The target is a spore coat protein from a Thermoanaerobacterales bacterium.

Target sequence: MNLNDRDIAYMMLNQHKHEAATLTNFILECSNEQLRMDAQNALEEVFSHQKQIFDIMNQRGWYQIQPADQQQLSKAQQSISTIEQNMMQM

Starting minibinder sequence: DEEEYFDRLIKAQESLLEEAEEAETEEEAVKKLEKAQELAREAAELVQFFVRNNRGGEEVSRYIFILFSAMRRFRKLRLRFLFKRLKENFFFFF

Folding the sequences together gives this model.
């Protein structure tokens, strides 16, 4: 089966996501102010490019965007509430 | 040694990017780009290792600079490739 446009766009979306993760990790470990600023600027460029790919995929129906359902939201809120309660009791 | 290995990863990634630009088919280009991503990920892990182990000031900064330059070149190539492909397959609208 030949590669289709969806598979290529998904591959490139993933590559941008990995690049963003890499830059984020370097920023958080970077004490050099100039290098930190350079990494932050690169990260914003990655966000802009990733958004262009993401929007194209969404527009064409290739990337299934699922709104968080109520159950998933409630579970996340419960987890946050538990953490906050534990912090308050300390 | 890890520094020599990093240099080899960057050189191999650069070669793959050149091969992707010169590929006769888009399928071949995509395979080269996927391989380049694997090398890019490994190179980033090595630089993280250098940073965490305090491998020295200016030397570590040079590896970070080289990595960021390679990441930027790779990012631009991916966008050029995707834009060209999508334009060829669909009516151009914006």
């Amino acid at each position: 089966m030949n590669l289709n446009d969806r598979d290529i766009a998904y591959m490139m979306l993933n590559q941008h996501k990995h690049e963003a993760a890499t830059l984020t990790n370097f920023i958080l470990e970077c004490s050099n102010e100039q290098l930190r600023m350079d990494a932050q600027n690169a990260l914003e460029e990655v966000f802009s490019h990733q958004k262009q790919i993401f929007d194209i995929m969404n527009q064409r129906g290739w990337y299934q965007i699922q709104p968080a359902d109520q159950q998933q939201l409630s579970k996340a809120q419960q987890s946050i509430s538990t953490i906050e309660q534990n912090m308050m009791q300390m | 040694d890890e520094e020599e290995y990093f240099d080899r990863l960057i050189k191999a990634q650069e070669s793959l990017l050149e091969e992707a630009e010169e590929a006769e088919t888009e399928e071949e280009a995509v395979k080269k780009l996927e391989k380049a991503q694997e090398l890019a990920r490994e190179a980033a892990e090595l630089v993280q290792f250098f940073v965490r182990n305090n491998r020295g000031g200016e030397e570590v900064s040079r590896y970070i600079f080289i990595l960021f330059s390679a990441m930027r070149r790779f990012r631009k190539l991916r966008l050029r490739f995707l834009f060209k492909r999508l334009k060829e397959n669909f009516f151009f609208f914006f």

All structures and outcomes here are computed predictions, untested by experiment.

In the starting binder, our first template, R75 forms salt bridges with the target's E19 and E45 and lies against H16, V46 and H49. Would you expect R to K at position 75 to destabilise the complex?

Yes, the complex is likely destabilised, and the template stays. No reliable pose emerges. Lysine keeps the charge but may fit this site less well than the broad tip of arginine.

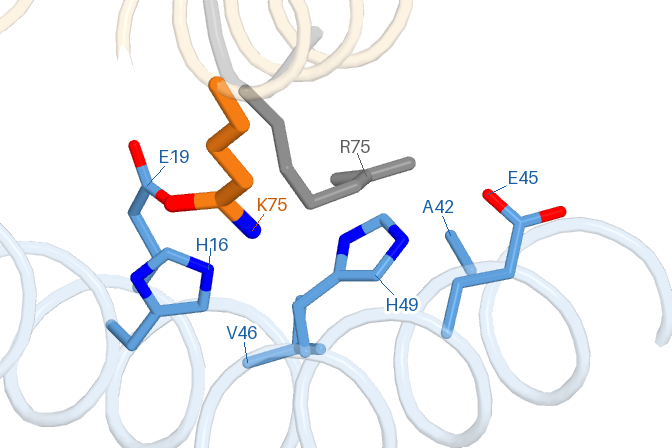
R to K at position 75 near target H16, E19, E45 and H49, with the old side chain gray, the new one orange and target residues blue. These views use one predicted model apiece and draw its polar contacts as dashes; the text counts only contacts that most of the models share.

The binder's R78 touches target M12, hydrogen-bonds to Q15 and pairs with E19. Does R to K at position 78 compromise recognition of the target?

No, predicted recognition improves, and this design becomes the template. Lysine gives up the salt bridge but keeps M12 and the Q15 bond, while the binder's F92 gains a backbone hydrogen bond to target H49. The smaller side chain may let the binder settle better.

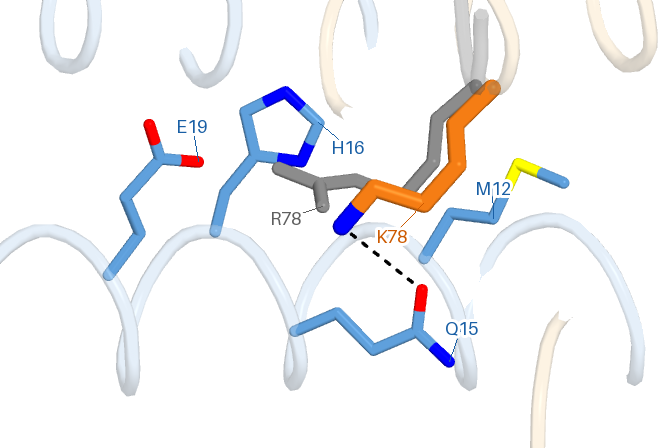
R to K at position 78, with target M12, Q15 and E19.

The template's K78 now rests on target M12 and hydrogen-bonds to Q15. Is K to I at position 78 favourable or unfavourable for binding?

Strongly unfavourable in the prediction, so lysine stays. Isoleucine touches both residues but cannot make that hydrogen bond, and the binder's F83 loses target Q52 and I53. A polar tip probably helps hold the helix in place.

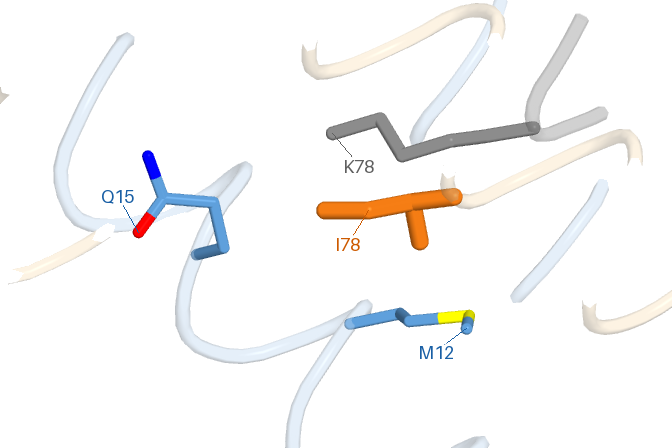
K to I at position 78, with target M12 and Q15.

The binder's L82 nestles among target A9, M12 and I53. What is the expected affinity change for L to K at position 82?

A large decrease, so the mutation is dropped. The binder has no dependable placement, probably because burying a charge among these nonpolar residues is costly.

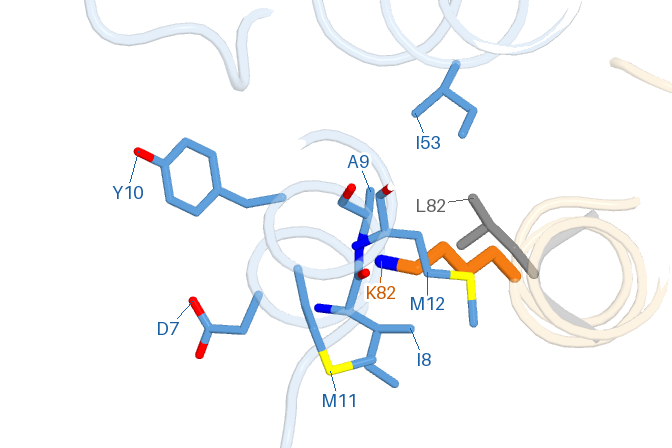
L to K at position 82, laid onto the template's pose, with target A9, M12 and I53.

F94, the binder's last residue, leans on target S48. Would you expect F to V at position 94 to destabilise the complex?

No, the complex is likely stabilised, and this design is the new template. Valine touches target E45 instead. A smaller side chain may be easier to accommodate on this polar surface, though the contact alone explains little.

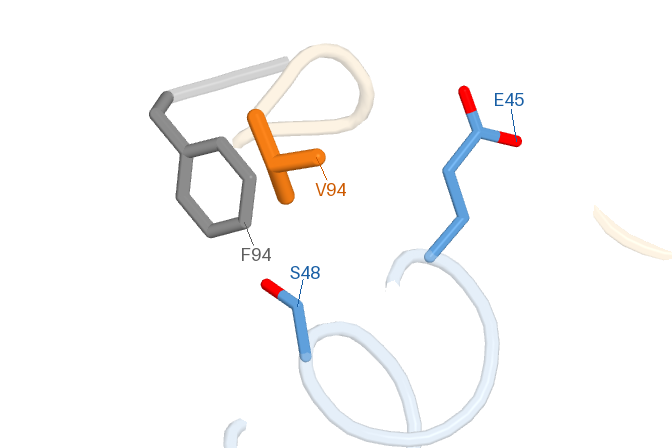
F to V at position 94, with target E45 and S48.

In the same tail, the binder's F91 hydrogen-bonds through its backbone to target Q52. Does F to V at position 91 compromise recognition?

No, predicted recognition is essentially unaffected, and the template stays. Valine keeps the bond, which needs no aromatic ring.

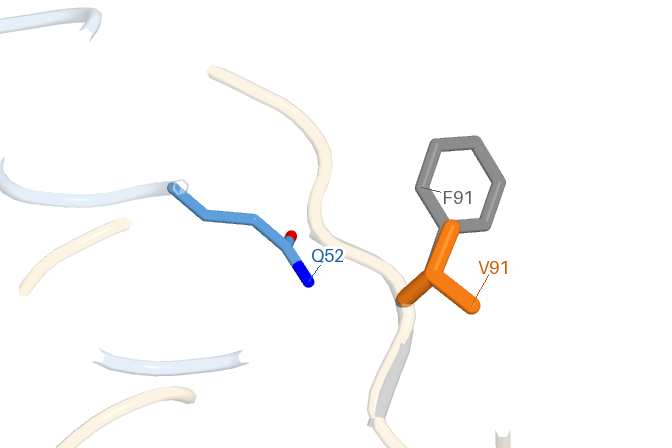
F to V at position 91, with target Q52.

In the template's second helix, R52 only grazes target E29. Is R to K at position 52 favourable or unfavourable for binding?

Neither; it looks neutral in the prediction and is not kept. Lysine brushes E29 just as lightly, suggesting that little depends on which positive residue sits here.

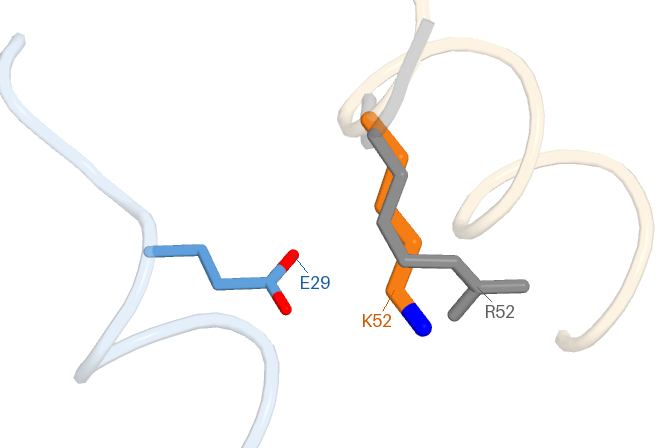
R to K at position 52, with target E29.

The binder's F68 sits against target L23, F26 and A39. What is the expected affinity change for F to Y at position 68?

A large decrease, so phenylalanine stays. Tyrosine makes only glancing contact with target L23 and D38, and new contacts elsewhere do not compensate. This hydrophobic patch probably has no room for the added hydroxyl.

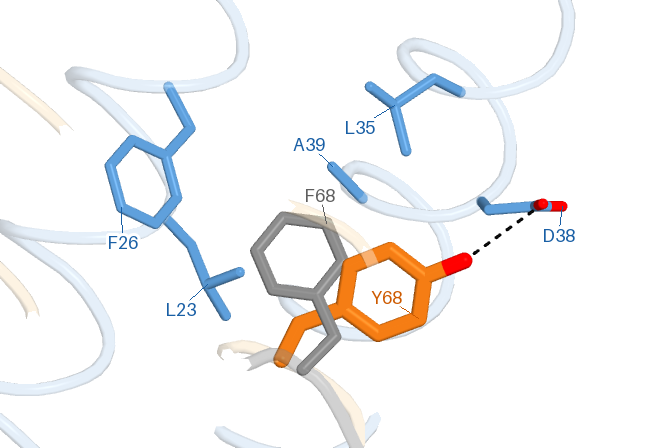
F to Y at position 68, with target L23, F26, D38 and A39.

Return to the binder's K78, which touches target M12 and hydrogen-bonds to Q15. Would you expect K to L at position 78 to destabilise the complex?

Yes, it is likely much less stable, and the template stays. Leucine touches both residues without the hydrogen bond, and the binder's F92 loses its backbone bond to target H49. The binder's Q37 bonds to Q15 instead, as it does with isoleucine here. Since both nonpolar replacements fare poorly, position 78 seems to need its own hydrogen-bond donor.

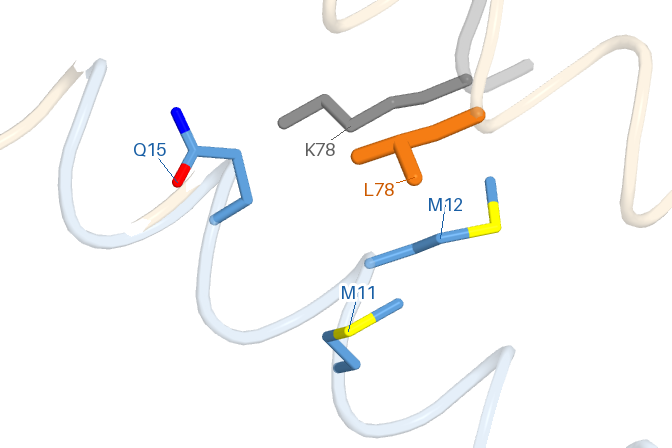
K to L at position 78, with target M12 and Q15.

The binder's F83 covers target Q52, I53 and I56. Does F to V at position 83 compromise recognition?

Yes, predicted recognition is severely compromised, and the mutation is discarded. The pose becomes uncertain. Valine is hydrophobic too, but probably too short to cover the two isoleucines.

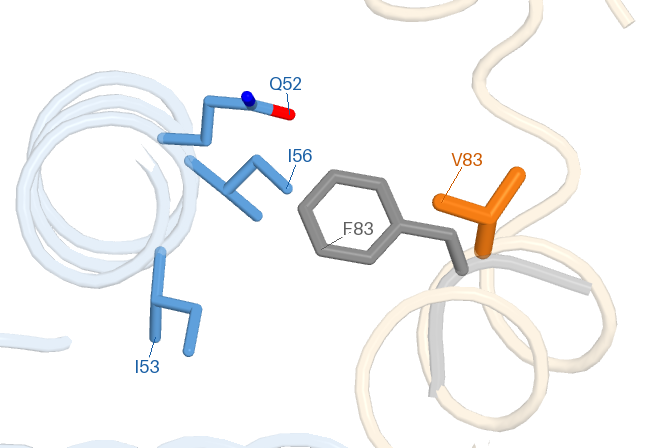
F to V at position 83, with target Q52, I53 and I56.

The binder's F92 lies against target H49 and hydrogen-bonds to it through the backbone. Is F to Y at position 92 favourable or unfavourable for binding?

Strongly unfavourable, as modelled, so phenylalanine stays. Tyrosine makes no lasting contact with the target. Its hydroxyl may change how the tail lies, costing both the packing and the backbone bond.

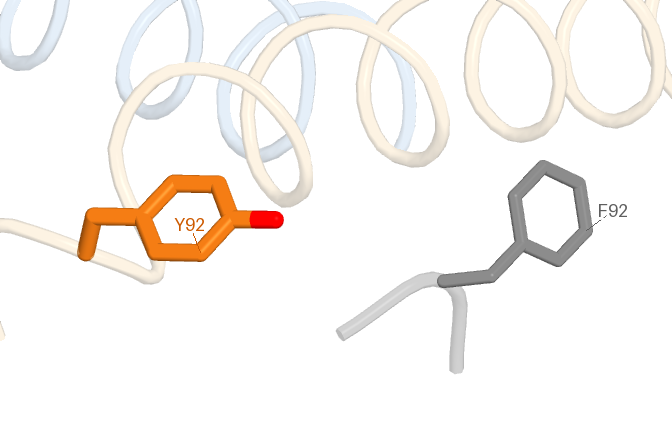
F to Y at position 92, with the old binder laid onto the new pose and no target residue close enough to draw.

The binder's R72 forms a salt bridge with target E45. What is the expected affinity change for R to F at position 72?

A large decrease, so arginine stays. No trustworthy pose is found. Phenylalanine cannot pair with the glutamate, and a bulky nonpolar ring probably suits this charged site poorly.

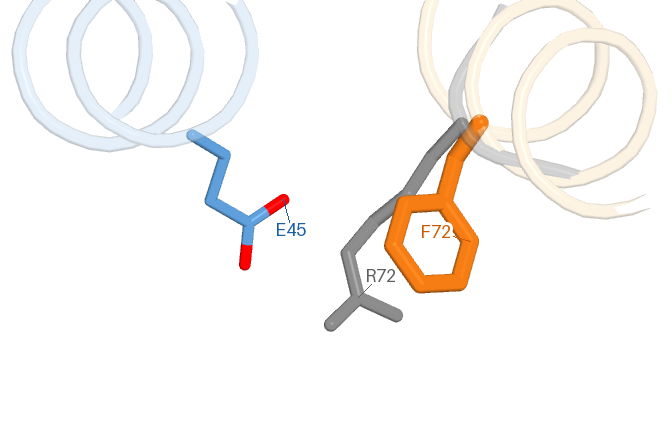
R to F at position 72, laid onto the template's pose, with target E45.

The binder's I64 touches target F26 and L35. Would you expect I to V at position 64 to destabilise the complex?

Yes, the complex is likely destabilised, and the template stays. Valine reaches the same two residues, but with one carbon fewer it may fill the space less snugly.

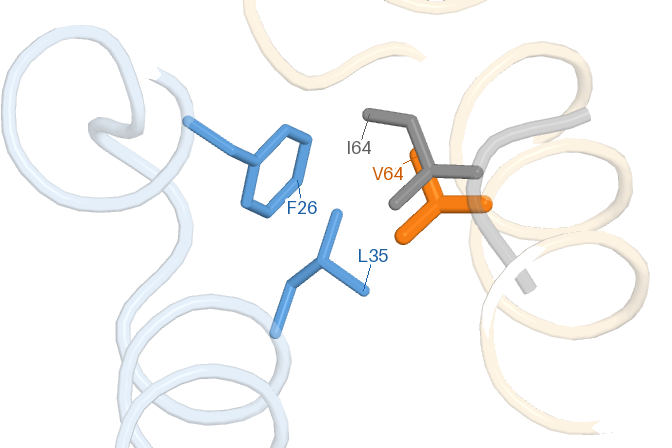
I to V at position 64, with target F26 and L35.

The template's R75 pairs with target E19 and E45, hydrogen-bonds to H49, and touches H16 and V46. Does R to M at position 75 compromise recognition?

No, predicted recognition is about the same, and arginine is retained. The pose shifts, however, with methionine lying on target M12, Q15 and H16. The binder's S61 and F65 gain target F26, while its V30, E34 and Q37 lose contacts. The new arrangement may offset the missing salt bridges. Since lysine fares worse, charge alone does not explain this position.

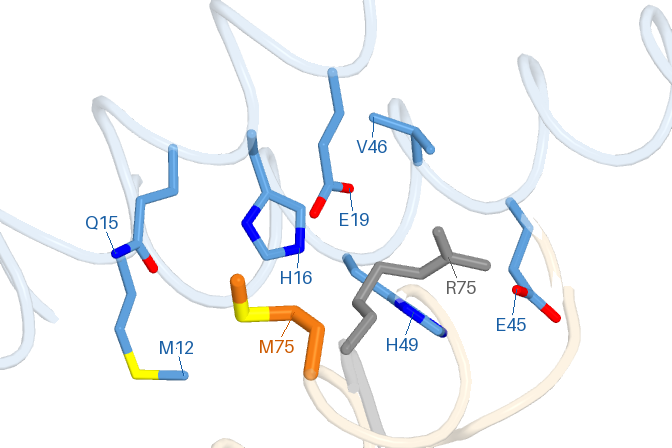
R to M at position 75, with target M12, Q15, H16, E19 and E45.

The binder's R85 pairs with target D5, hydrogen-bonds to the L3 backbone and touches I8. Is R to Y at position 85 favourable or unfavourable for binding?

It is predicted to be strongly unfavourable and is set aside. The complex has no well-defined pose. Tyrosine lacks arginine's charge and multiple donors, which probably secure this end of the target.

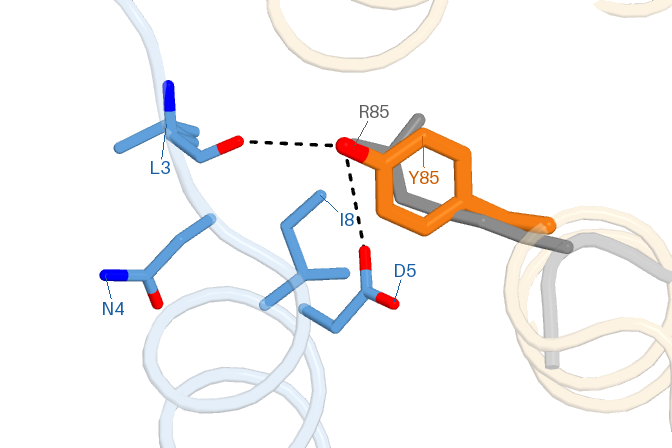
R to Y at position 85, with target L3, D5 and I8.

The template's F65 has no consistent contact with the target. What is the expected affinity change for F to K at position 65?

An increase, and this design becomes the template. Lysine rests against target L35. Its carbon chain may add packing while its charged tip tolerates water better than the old ring.

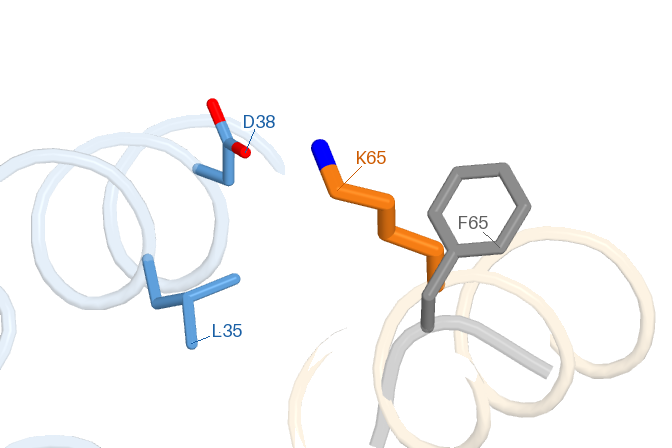
F to K at position 65, with target L35 and D38.

The binder's V51 touches target F26. Would you expect V to F at position 51 to destabilise the complex?

Yes, it is likely much less stable, so valine stays. Phenylalanine reaches target E29 and C30 as well as F26, but wider contact need not mean a better fit. The ring may crowd this site.

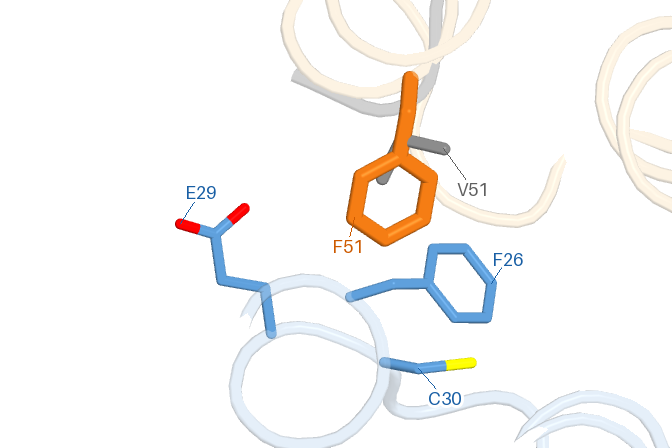
V to F at position 51, with target F26, E29 and C30.

The binder's Q37 lies against target Q15. Does Q to N at position 37 compromise recognition?

Yes, predicted recognition is compromised, and the template stays. Asparagine still touches Q15, but the binder loses the hydrogen bonds from its K78 to target Q15 and from its R85 to the target's L3 backbone. Glutamine's extra length may help keep these partners aligned.

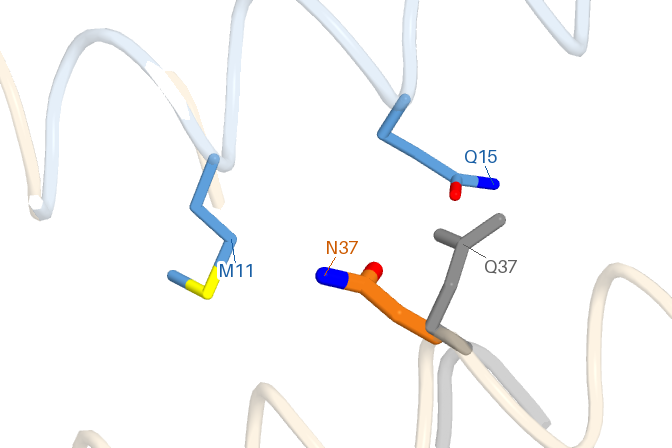
Q to N at position 37, with target M11 and Q15.

D7, in the binder's first helix, makes no regular contact with the target. Is D to E at position 7 favourable or unfavourable for binding?

Neither; predicted binding hardly changes, and the mutation is not kept. Glutamate has the same charge and also stays clear of the target. Contacts appear elsewhere, including binder Q48 with target N25, without a clear benefit.

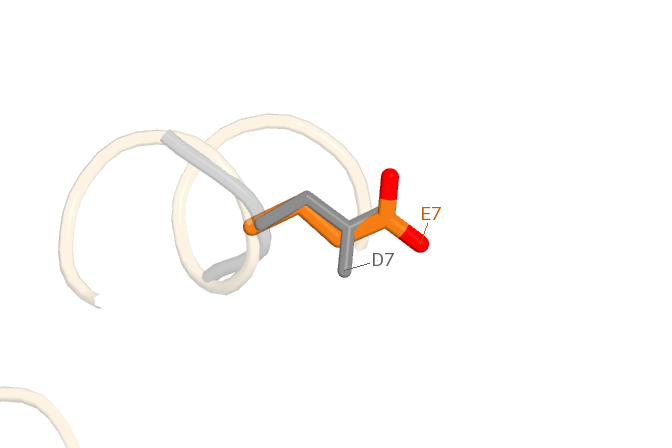
D to E at position 7, with no target residue close enough to draw.

The best design overall carries R to K at position 78, F to V at position 94 and F to K at position 65. It has a confidently modelled interface and is predicted to bind far better than the start.

Final sequence: DEEEYFDRLIKAQESLLEEAEEAETEEEAVKKLEKAQELAREAAELVQFFVRNNRGGEEVSRYIKILFSAMRRFRKLKLRFLFKRLKENFFFFV

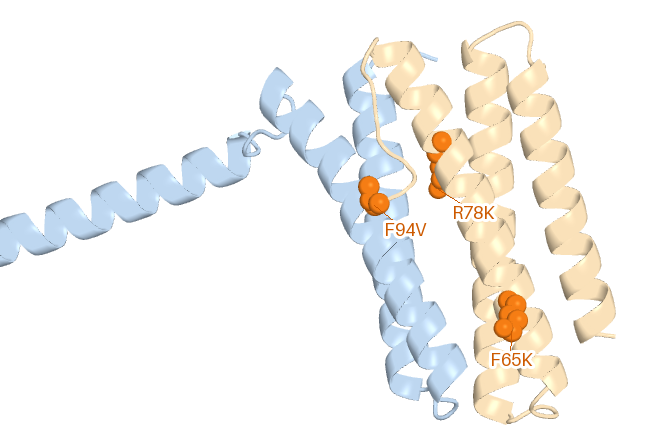
The final complex, with the target pale blue, the binder pale orange and side chains that differ from the start as orange spheres.

What does this target want from a binder? The predictions favour an interface carried by the binder's third helix, with well-fitted hydrophobic residues: I64 and F68 on the patch around target F26, L82 against M12 and I53, and F83 over I53 and I56. Polar target residues call for matching partners: binder R72 for E45, K78 for Q15, and R85 for D5 and the L3 backbone. The binder's R75 bridges target E19 and E45, though methionine does about as well in a shifted pose.

Around this core, the predictions favour binder Q37, a compact V51, K65, F92 against target H49, and V94. They disfavour lysine at 75 or 82, nonpolar residues at 72 or 78, tyrosine at 68, 85 or 92, a bulky ring at 51, and shorter side chains at 37, 64 or 83.